A nanobody series against a DUF5655 domain-containing protein

The target was a DUF5655 domain-containing protein from the Terrabacteria group.

Target sequence: MERRDDELERFFARDPLMLPIYRVLEDRILEEIGADVLIRVQETQITFSDRRVFGCASLPIRRKRDWPRHCLMVTFGLAHRVDAPRIAVATEPYPNRWTHHVLVERPDEIDDELMAWMREAHAFALSKGGAGRPSA

Starting nanobody, numbered sequentially along the chain: QVQLVESGGGLVQPGGSLRLSCAASGFTISDYLMTWVRQAPGKGPEWIAVIFKSGRTGRTDSTKGRFTISRDNAKNTLYLQMTSLKPEDTALYYCAKFSGGRGWKEYRGPGTQVTVSS

Here is the predicted structure of the unmutated complex.
């Protein structure tokens, strides 16, 4: 068993049915954004980086009352706010840096719209340049 | 060629039990993440159980612990043990081999019907 498979099983132990959904996202990122995207499984999130972190996946820890009981949270940063119904939360921690959270309940919700946002987040992260360890 | 063939469904009274089987060929089931999925009429698919390559399992809260996934690697067969069946469990049940790319839907069997009715 590969090291990442063990890490993913542990990460998704509290909500195991989110792992298949995560794998759909992972595969599309590697196929459509870049095979060189670095994927790190951390305690509370799985980060995607190309020199800098451009997105992550997680299991929601703090849930709003209207959120699904079982969902994968996909997070990405853009230079602008996206105003779309599926954006569950959008925050601006720094000027012109918007963090977006999308809640995914089904594999088919890893769709072209979400991947377009992930591609834009990847391009935004590259525009900042630099090297080093990505931040969560 | 990857093939999955489910069996063991049927008509059962509420409170009854069934064991569904998923015979796999063209691949070794212990090398992959395997799932059971159900689809009731007029509803979307619901993932109900998963077994990891390691043998660790997970299941949806919606079945309240009544369904257990397992496998027999010698027979290359996946199982779903269903107990205390209720009318809301009526659905087409299918197994899926999870592979990269398009996700779990690309390698599924035709399914076996479970109907829970008096």
């Amino acid at each position: 068993m590969e090291r990442r498979d063990d890490e993913l099983e542990r990460f998704f132990a509290r909500d195991p049915l989110m792992l298949p959904i995560y794998r759909v996202l992972e595969d599309r990122i590697l196929e459509e954004i870049g095979a060189d995207v670095l994927i790190r499984v951390q305690e509370t999130q799985i980060t995607f980086s190309d020199r800098r972190v451009f997105g992550c996946a997680s299991l929601p820890i703090r849930r709003k009352r209207d959120w699904p009981r079982h969902c994968l949270m996909v997070t990405f940063g853009l230079a602008h706010r996206v105003d779309a119904p599926r954006i569950a939360v959008a925050t601006e921690p720094y000027p012109n840096r918007w963090t977006h959270h999308v809640l995914v309940e089904r594999p088919d919700e890893i769709d072209d719209e979400l991947m377009a946002w992930m591609r834009e987040a990847h391009a935004f992260a590259l525009s900042k340049g630099g090297a080093g360890r990505p931040s969560a | 060629q990857v093939q999955l063939v489910e069996s063991g469904g049927g008509l059962v009274q509420p409170g009854g039990s069934l064991r569904l089987s998923c015979a796999a060929s063209g691949f070794t089931i212990s090398d992959y993440l395997m799932t059971w999925v159900r689809q009731a009429p007029g509803k979307g698919p619901e993932w109900i159980a998963v077994i990891f390559k390691s043998g660790r399992t997970g299941r949806t809260d919606s079945t309240k612990g009544r369904f257990t996934i397992s496998r027999d690697n010698a027979k290359n067969t996946l199982y779903l043990q269903m107990t205390s069946l209720k009318p809301e469990d009526t659905a087409l049940y299918y197994c899926a081999k999870f592979s990269g790319g398009r996700g779990w839907k690309e390698y599924r069997g035709p399914g076996t019907q479970v109907t829970v009715s008096s």

Nothing was measured in an assay; all structures and binding effects are a model's predictions.

(1) The mutant combining Asp31Asn in CDR1 and Phe98Tyr in CDR3 was predicted to bind about as tightly as the starting nanobody, which remained the current lead. Residue 31 made no lasting contact in either form. Phe98 had rested against target Pro20 and Val24, whereas the more polar tyrosine found no steady partner. The binder shifted, and new contacts, including its Trp104 against target Arg23, may have offset the losses.

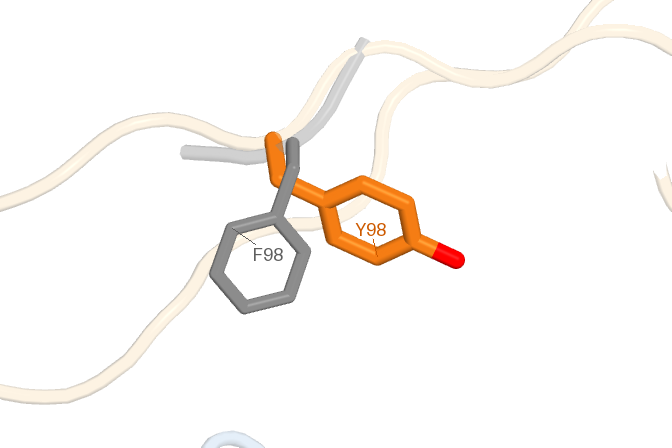
Phe98Tyr, with the old binder laid onto the new pose, the old side chain gray and the new one orange; target residues, blue in other close-ups, are too distant to appear. Dashes in these pictures mark polar contacts in a single prediction; the description keeps to bonds found in a majority of the models.

(2) Gly58Met in CDR2 with Phe98Trp gave much weaker predicted binding. Gly58 had only grazed target Pro16, while Phe98 lay against the helix bearing target Pro20 and Val24. Both mutations added bulk and may have crowded the interface, but the mutant could not be placed reliably.

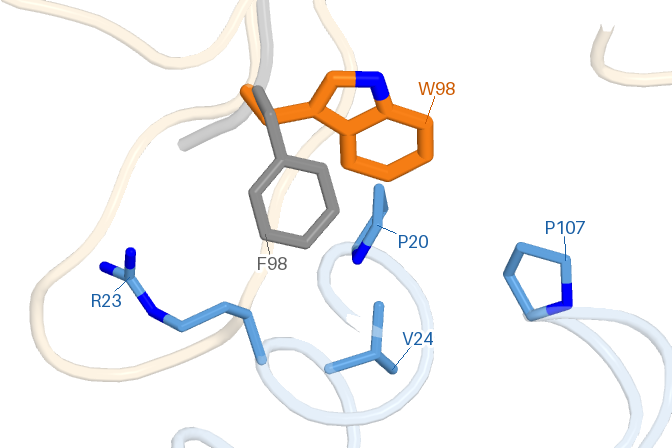
Phe98Trp, superimposed on the current lead's pose, with target Pro20, Arg23, Val24 and Pro107.

(3) Val50Tyr in CDR2 and Trp104Met in CDR3 left predicted binding essentially unchanged and were not kept. Tyr50 covered target Pro16 and Leu17 as valine had, and Met104 retained the contact with target Pro107 while reaching Pro20. These nonpolar surfaces apparently accepted other hydrophobic shapes, given a shift in pose.

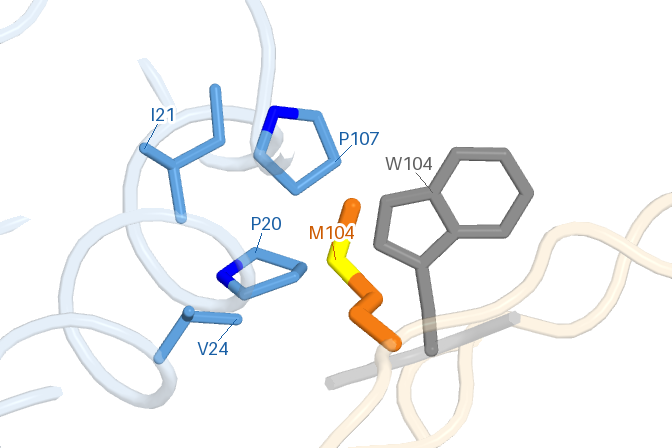
Trp104Met beside target Pro20, Ile21, Val24 and Pro107.

(4) With Ser54Val and Gly58Asn, both in CDR2, the nanobody was predicted to bind much more weakly. Valine lacked the hydroxyl that suited Ser54 to hydrogen bonding with target Glu9, and asparagine added a side chain near target Pro16. No dependable pose emerged, and either change could have been responsible.

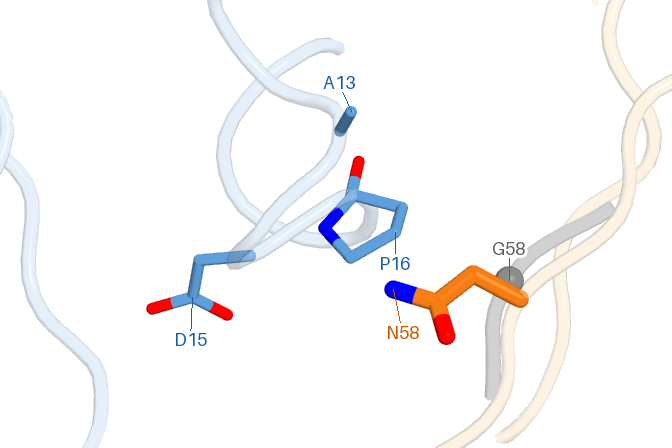
Gly58Asn, overlaid on the current lead's pose, near target Ala13, Asp15 and Pro16.

(5) The triple mutant Val50Pro, Lys53Ser and Gly101Ala was predicted to bind more weakly. In the current lead, Val50 touched target Pro16 and Leu17, Lys53 formed a salt bridge with target Asp5, and the Gly101 backbone in CDR3 hydrogen-bonded to target Asp27. Serine removed the charge, and the other mutations may have strained the backbone, although the mutant's placement was uncertain.

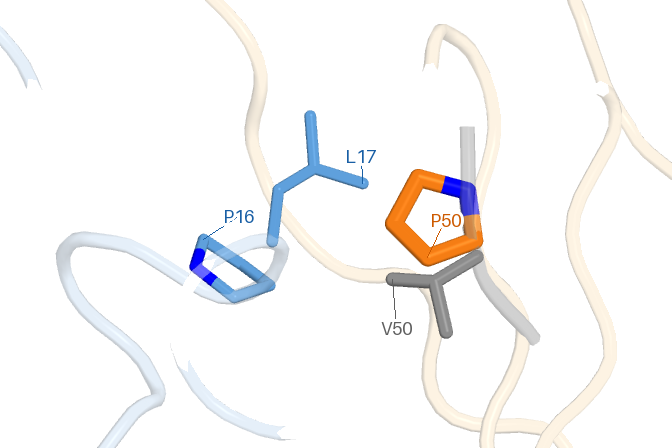
Val50Pro, set in the current lead's pose, with target Pro16 and Leu17.

(6) Phe52Arg, Ser54Arg and Lys105Arg together weakened predicted binding sharply, leaving no credible pose. The CDR2 ring of Phe52 had lain across target Glu9, Pro16 and Leu19, and Ser54 had bonded to that glutamate; Lys105 in CDR3 merely brushed target Asp108. Despite the nearby acids, arginine was probably a poor substitute for a nonpolar ring or a short hydroxyl side chain.

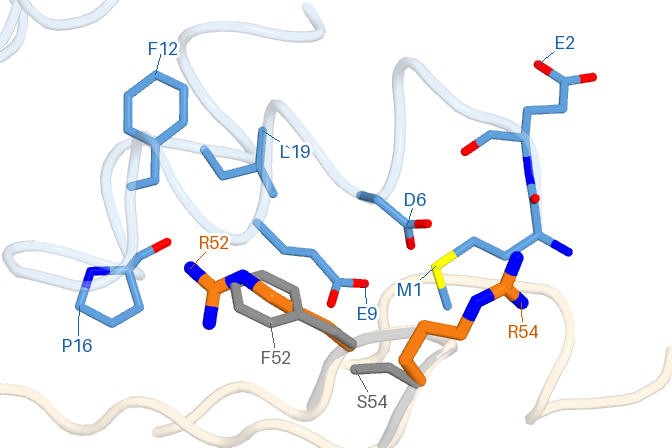
Phe52Arg and Ser54Arg, overlaid on the current lead's pose, with target residues including Asp6, Glu9, Phe12, Pro16 and Leu19.

(7) The Val50Phe and Phe52Tyr mutant was predicted to bind far more weakly, and its contacts could not be assigned. The original residues had shared target Pro16, with Leu17 and Leu19 on either side. Because position 50 had tolerated a ring in mutant 3, suspicion fell on the added hydroxyl at 52, though it was not tested alone.

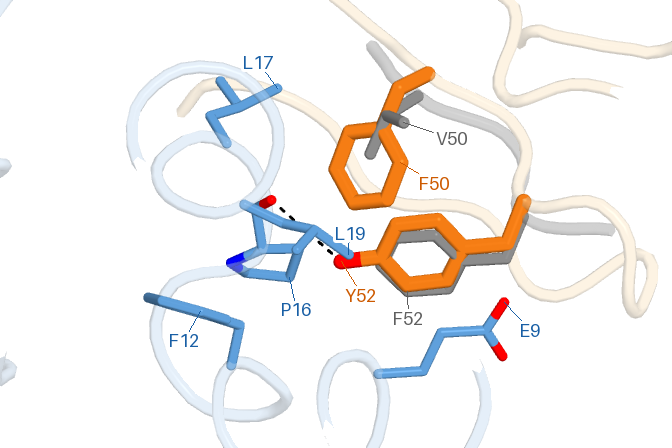
Val50Phe and Phe52Tyr among target Glu9, Phe12, Pro16, Leu17 and Leu19.

(8) Lys53Asp and Lys105Asp made predicted binding much weaker. Lys53 had paired with target Asp5, and Lys105 had lain near target Asp108. No reliable complex was obtained, but reversing both charges plausibly turned attraction into repulsion.

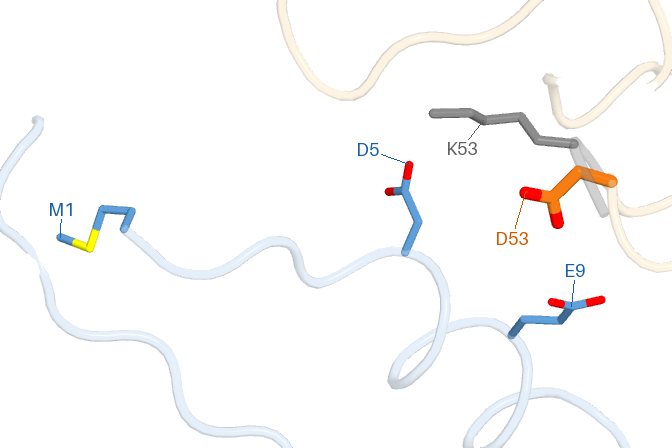
Lys53Asp with target Met1, Asp5 and Glu9.

(9) Carrying Ser54Tyr and Phe98Tyr, the nanobody was predicted to bind much more tightly and became the current lead. Where Ser54 had bonded to target Glu9, the longer tyrosine lay against target Asp6 and hydrogen-bonded to it. Tyr98 again gave up target Pro20 and Val24. In the shifted pose, binder Phe52 reached target Phe12, while Lys53 moved its salt bridge from target Asp5 to Asp6 and bonded through its backbone to Glu9. Better seating of CDR2 may have explained the gain, which could not be assigned to either mutation alone.

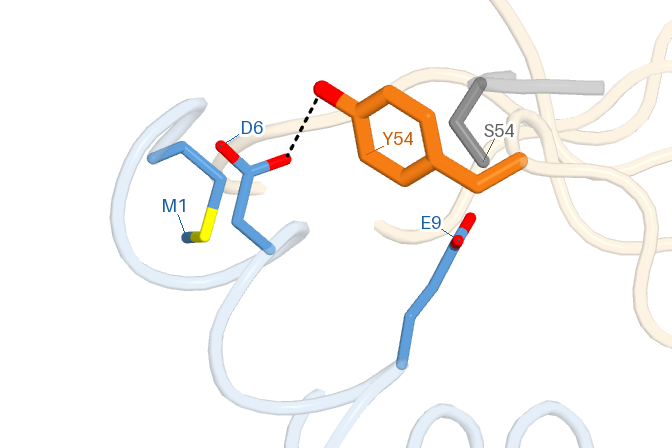
Ser54Tyr with target Met1, Asp6 and Glu9.

(10) Relative to that new lead, the mutant with Tyr54Ile and Gly58Arg was predicted to bind far more weakly. Isoleucine offered no side-chain hydrogen bond to target Asp6, and arginine added bulk and charge where glycine had skimmed target Pro16 and Leu17. With no trustworthy pose, both remained possible causes.

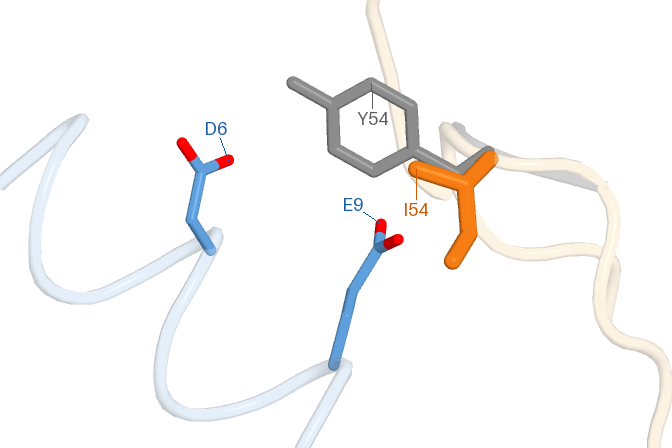
Tyr54Ile, superimposed on the current lead's pose, beside target Asp6 and Glu9.

(11) Arg56Gly in CDR2 and Ser99Tyr in CDR3 brought a large fall in predicted affinity. Glycine removed a side chain that had covered target Ala13 and Pro16, while tyrosine enlarged one that had scarcely reached target Arg23. Lost packing or crowding could have contributed, but the binding geometry was unresolved.

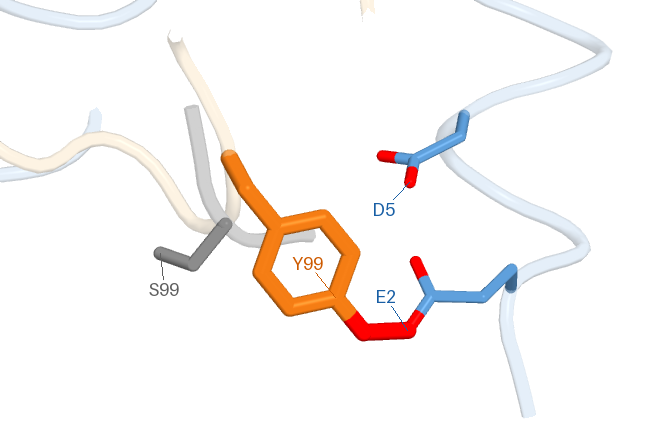
Ser99Tyr with target Glu2 and Asp5.

(12) The mutant bearing Asp31Asn, Tyr54Ser and Gly100Ser was predicted to bind more tightly and took over as the current lead. Residue 54 left target Asp6 for backbone and side-chain hydrogen bonds to Glu9, and binder Lys53 returned to target Asp5. Asn31 had no steady partner, and Ser100 in CDR3, much like glycine, only brushed target Asp5 and Arg23. Yet this sequence differed from mutant 1 solely by Gly100Ser, so serine was favored in that background, for reasons its sparse contacts did not explain.

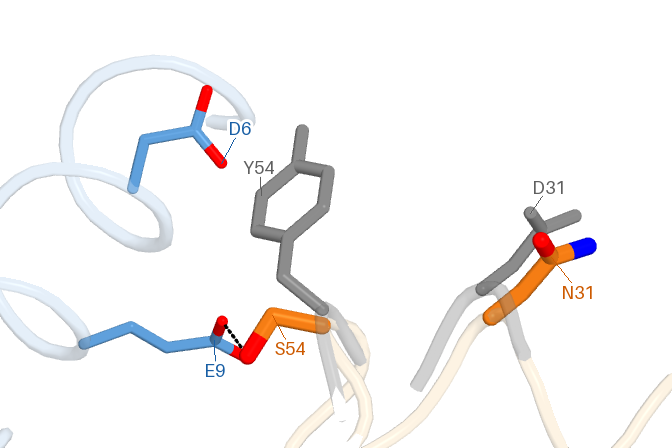
Tyr54Ser and Asp31Asn, with target Asp6 and Glu9.

(13) Ser100Arg with Trp104Arg greatly weakened predicted binding. Arg100 gained a salt bridge to target Glu26 but approached the like charges of target Arg4 and Arg23. Trp104 had spread over target Pro20, Arg23, Val24 and Asp27, with a backbone hydrogen bond to the last; Arg104 held none of these. One new ion pair apparently could not repay the repulsion and lost packing.

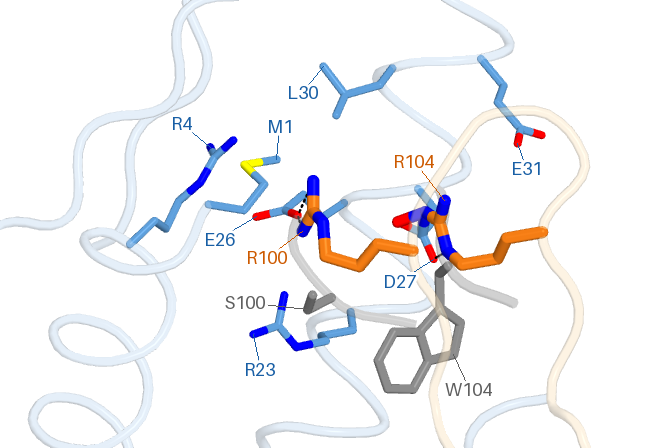
Ser100Arg and Trp104Arg, with the old binder laid onto the new pose, near target residues including Arg4, Arg23, Glu26 and Asp27.

(14) When Phe52Tyr was combined with Gly58Phe, the mutant was predicted to bind much more weakly. It adopted a different pose, in which Tyr52 kept target Glu9 and Leu19 but lost Phe12 and Pro16, and Phe58 met target Glu9, Arg10 and Ala13. Either the hydroxyl or the new ring may have dislodged CDR2 from its nonpolar seat.

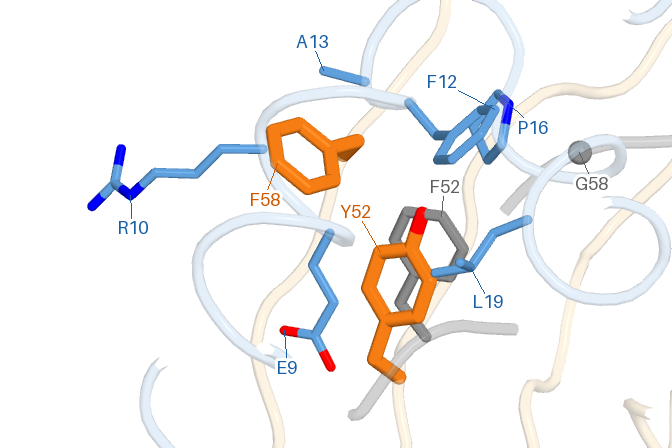
Phe52Tyr and Gly58Phe with target Glu9, Arg10, Phe12, Ala13, Pro16 and Leu19.

(15) Arg56Leu in CDR2 and Glu106Gly in CDR3 yielded a mutant predicted to bind more tightly, and both were kept. Leucine covered target Ala13 and Pro16 as arginine had, perhaps suiting these nonpolar residues better. Residue 106 made no lasting contact in either form, but glycine may have let CDR3 resettle. Binder Tyr98 now lay against target Arg23 and hydrogen-bonded to Asp27, and binder Thr35 met target Pro20, while binder Gly101 and Trp104 released target Arg23. The two mutations' contributions were not separated.

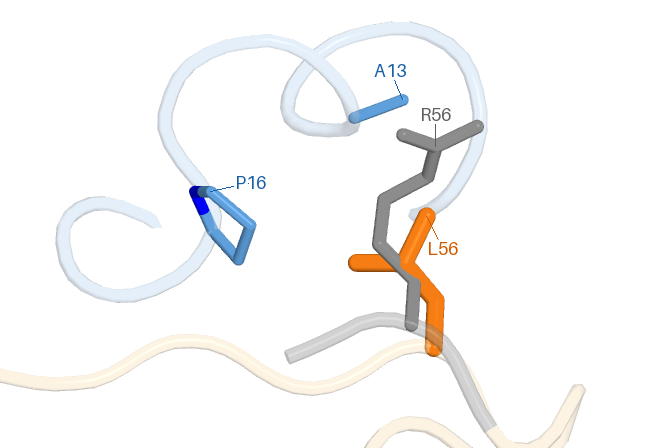
Arg56Leu beside target Ala13 and Pro16.

Mutant 15 was the best of the series. It carried Asp31Asn, Arg56Leu, Phe98Tyr, Gly100Ser and Glu106Gly, had a confidently modelled interface, and was predicted to bind much more tightly than the starting nanobody.

Final sequence: QVQLVESGGGLVQPGGSLRLSCAASGFTISNYLMTWVRQAPGKGPEWIAVIFKSGLTGRTDSTKGRFTISRDNAKNTLYLQMTSLKPEDTALYYCAKYSSGRGWKGYRGPGTQVTVSS

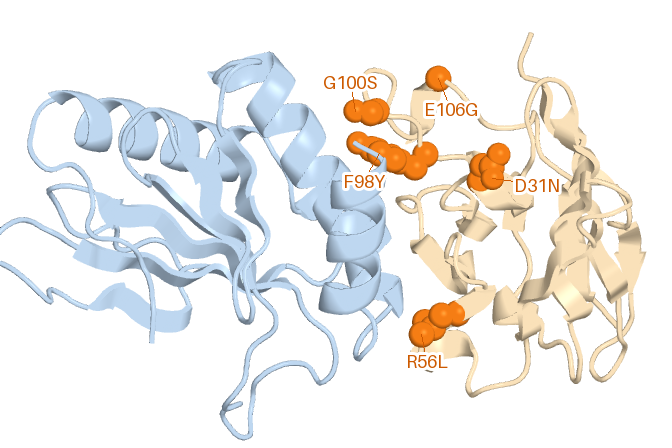
The whole final complex, with the target pale blue, the binder pale orange and side chains that differ from the start as orange spheres.

Against this target, the predictions favored nonpolar cover for the surface around Pro16, Leu17, Leu19 and Pro20. Binder Phe52, Val50 and Leu56 supplied it, helped by Leu33, Trp47 and a large hydrophobic residue at 104. Around that core they favored complementary polar groups: lysine at 53 for target Asp5, a hydroxyl-bearing residue at 54 for target Glu9 or Asp6, aspartate at 61 for target Arg69 and His70, and, in the final setting, tyrosine at 98 for target Arg23 and Asp27. Serine was preferred to glycine at binder position 100.

The predictions disfavored mutants that enlarged binder Gly58, replaced Phe52 with tyrosine or arginine, removed the positive charge at 53, put valine, isoleucine or arginine at 54, or introduced arginines at 100 and 104. Each of these cautions rested on mutations made in combination.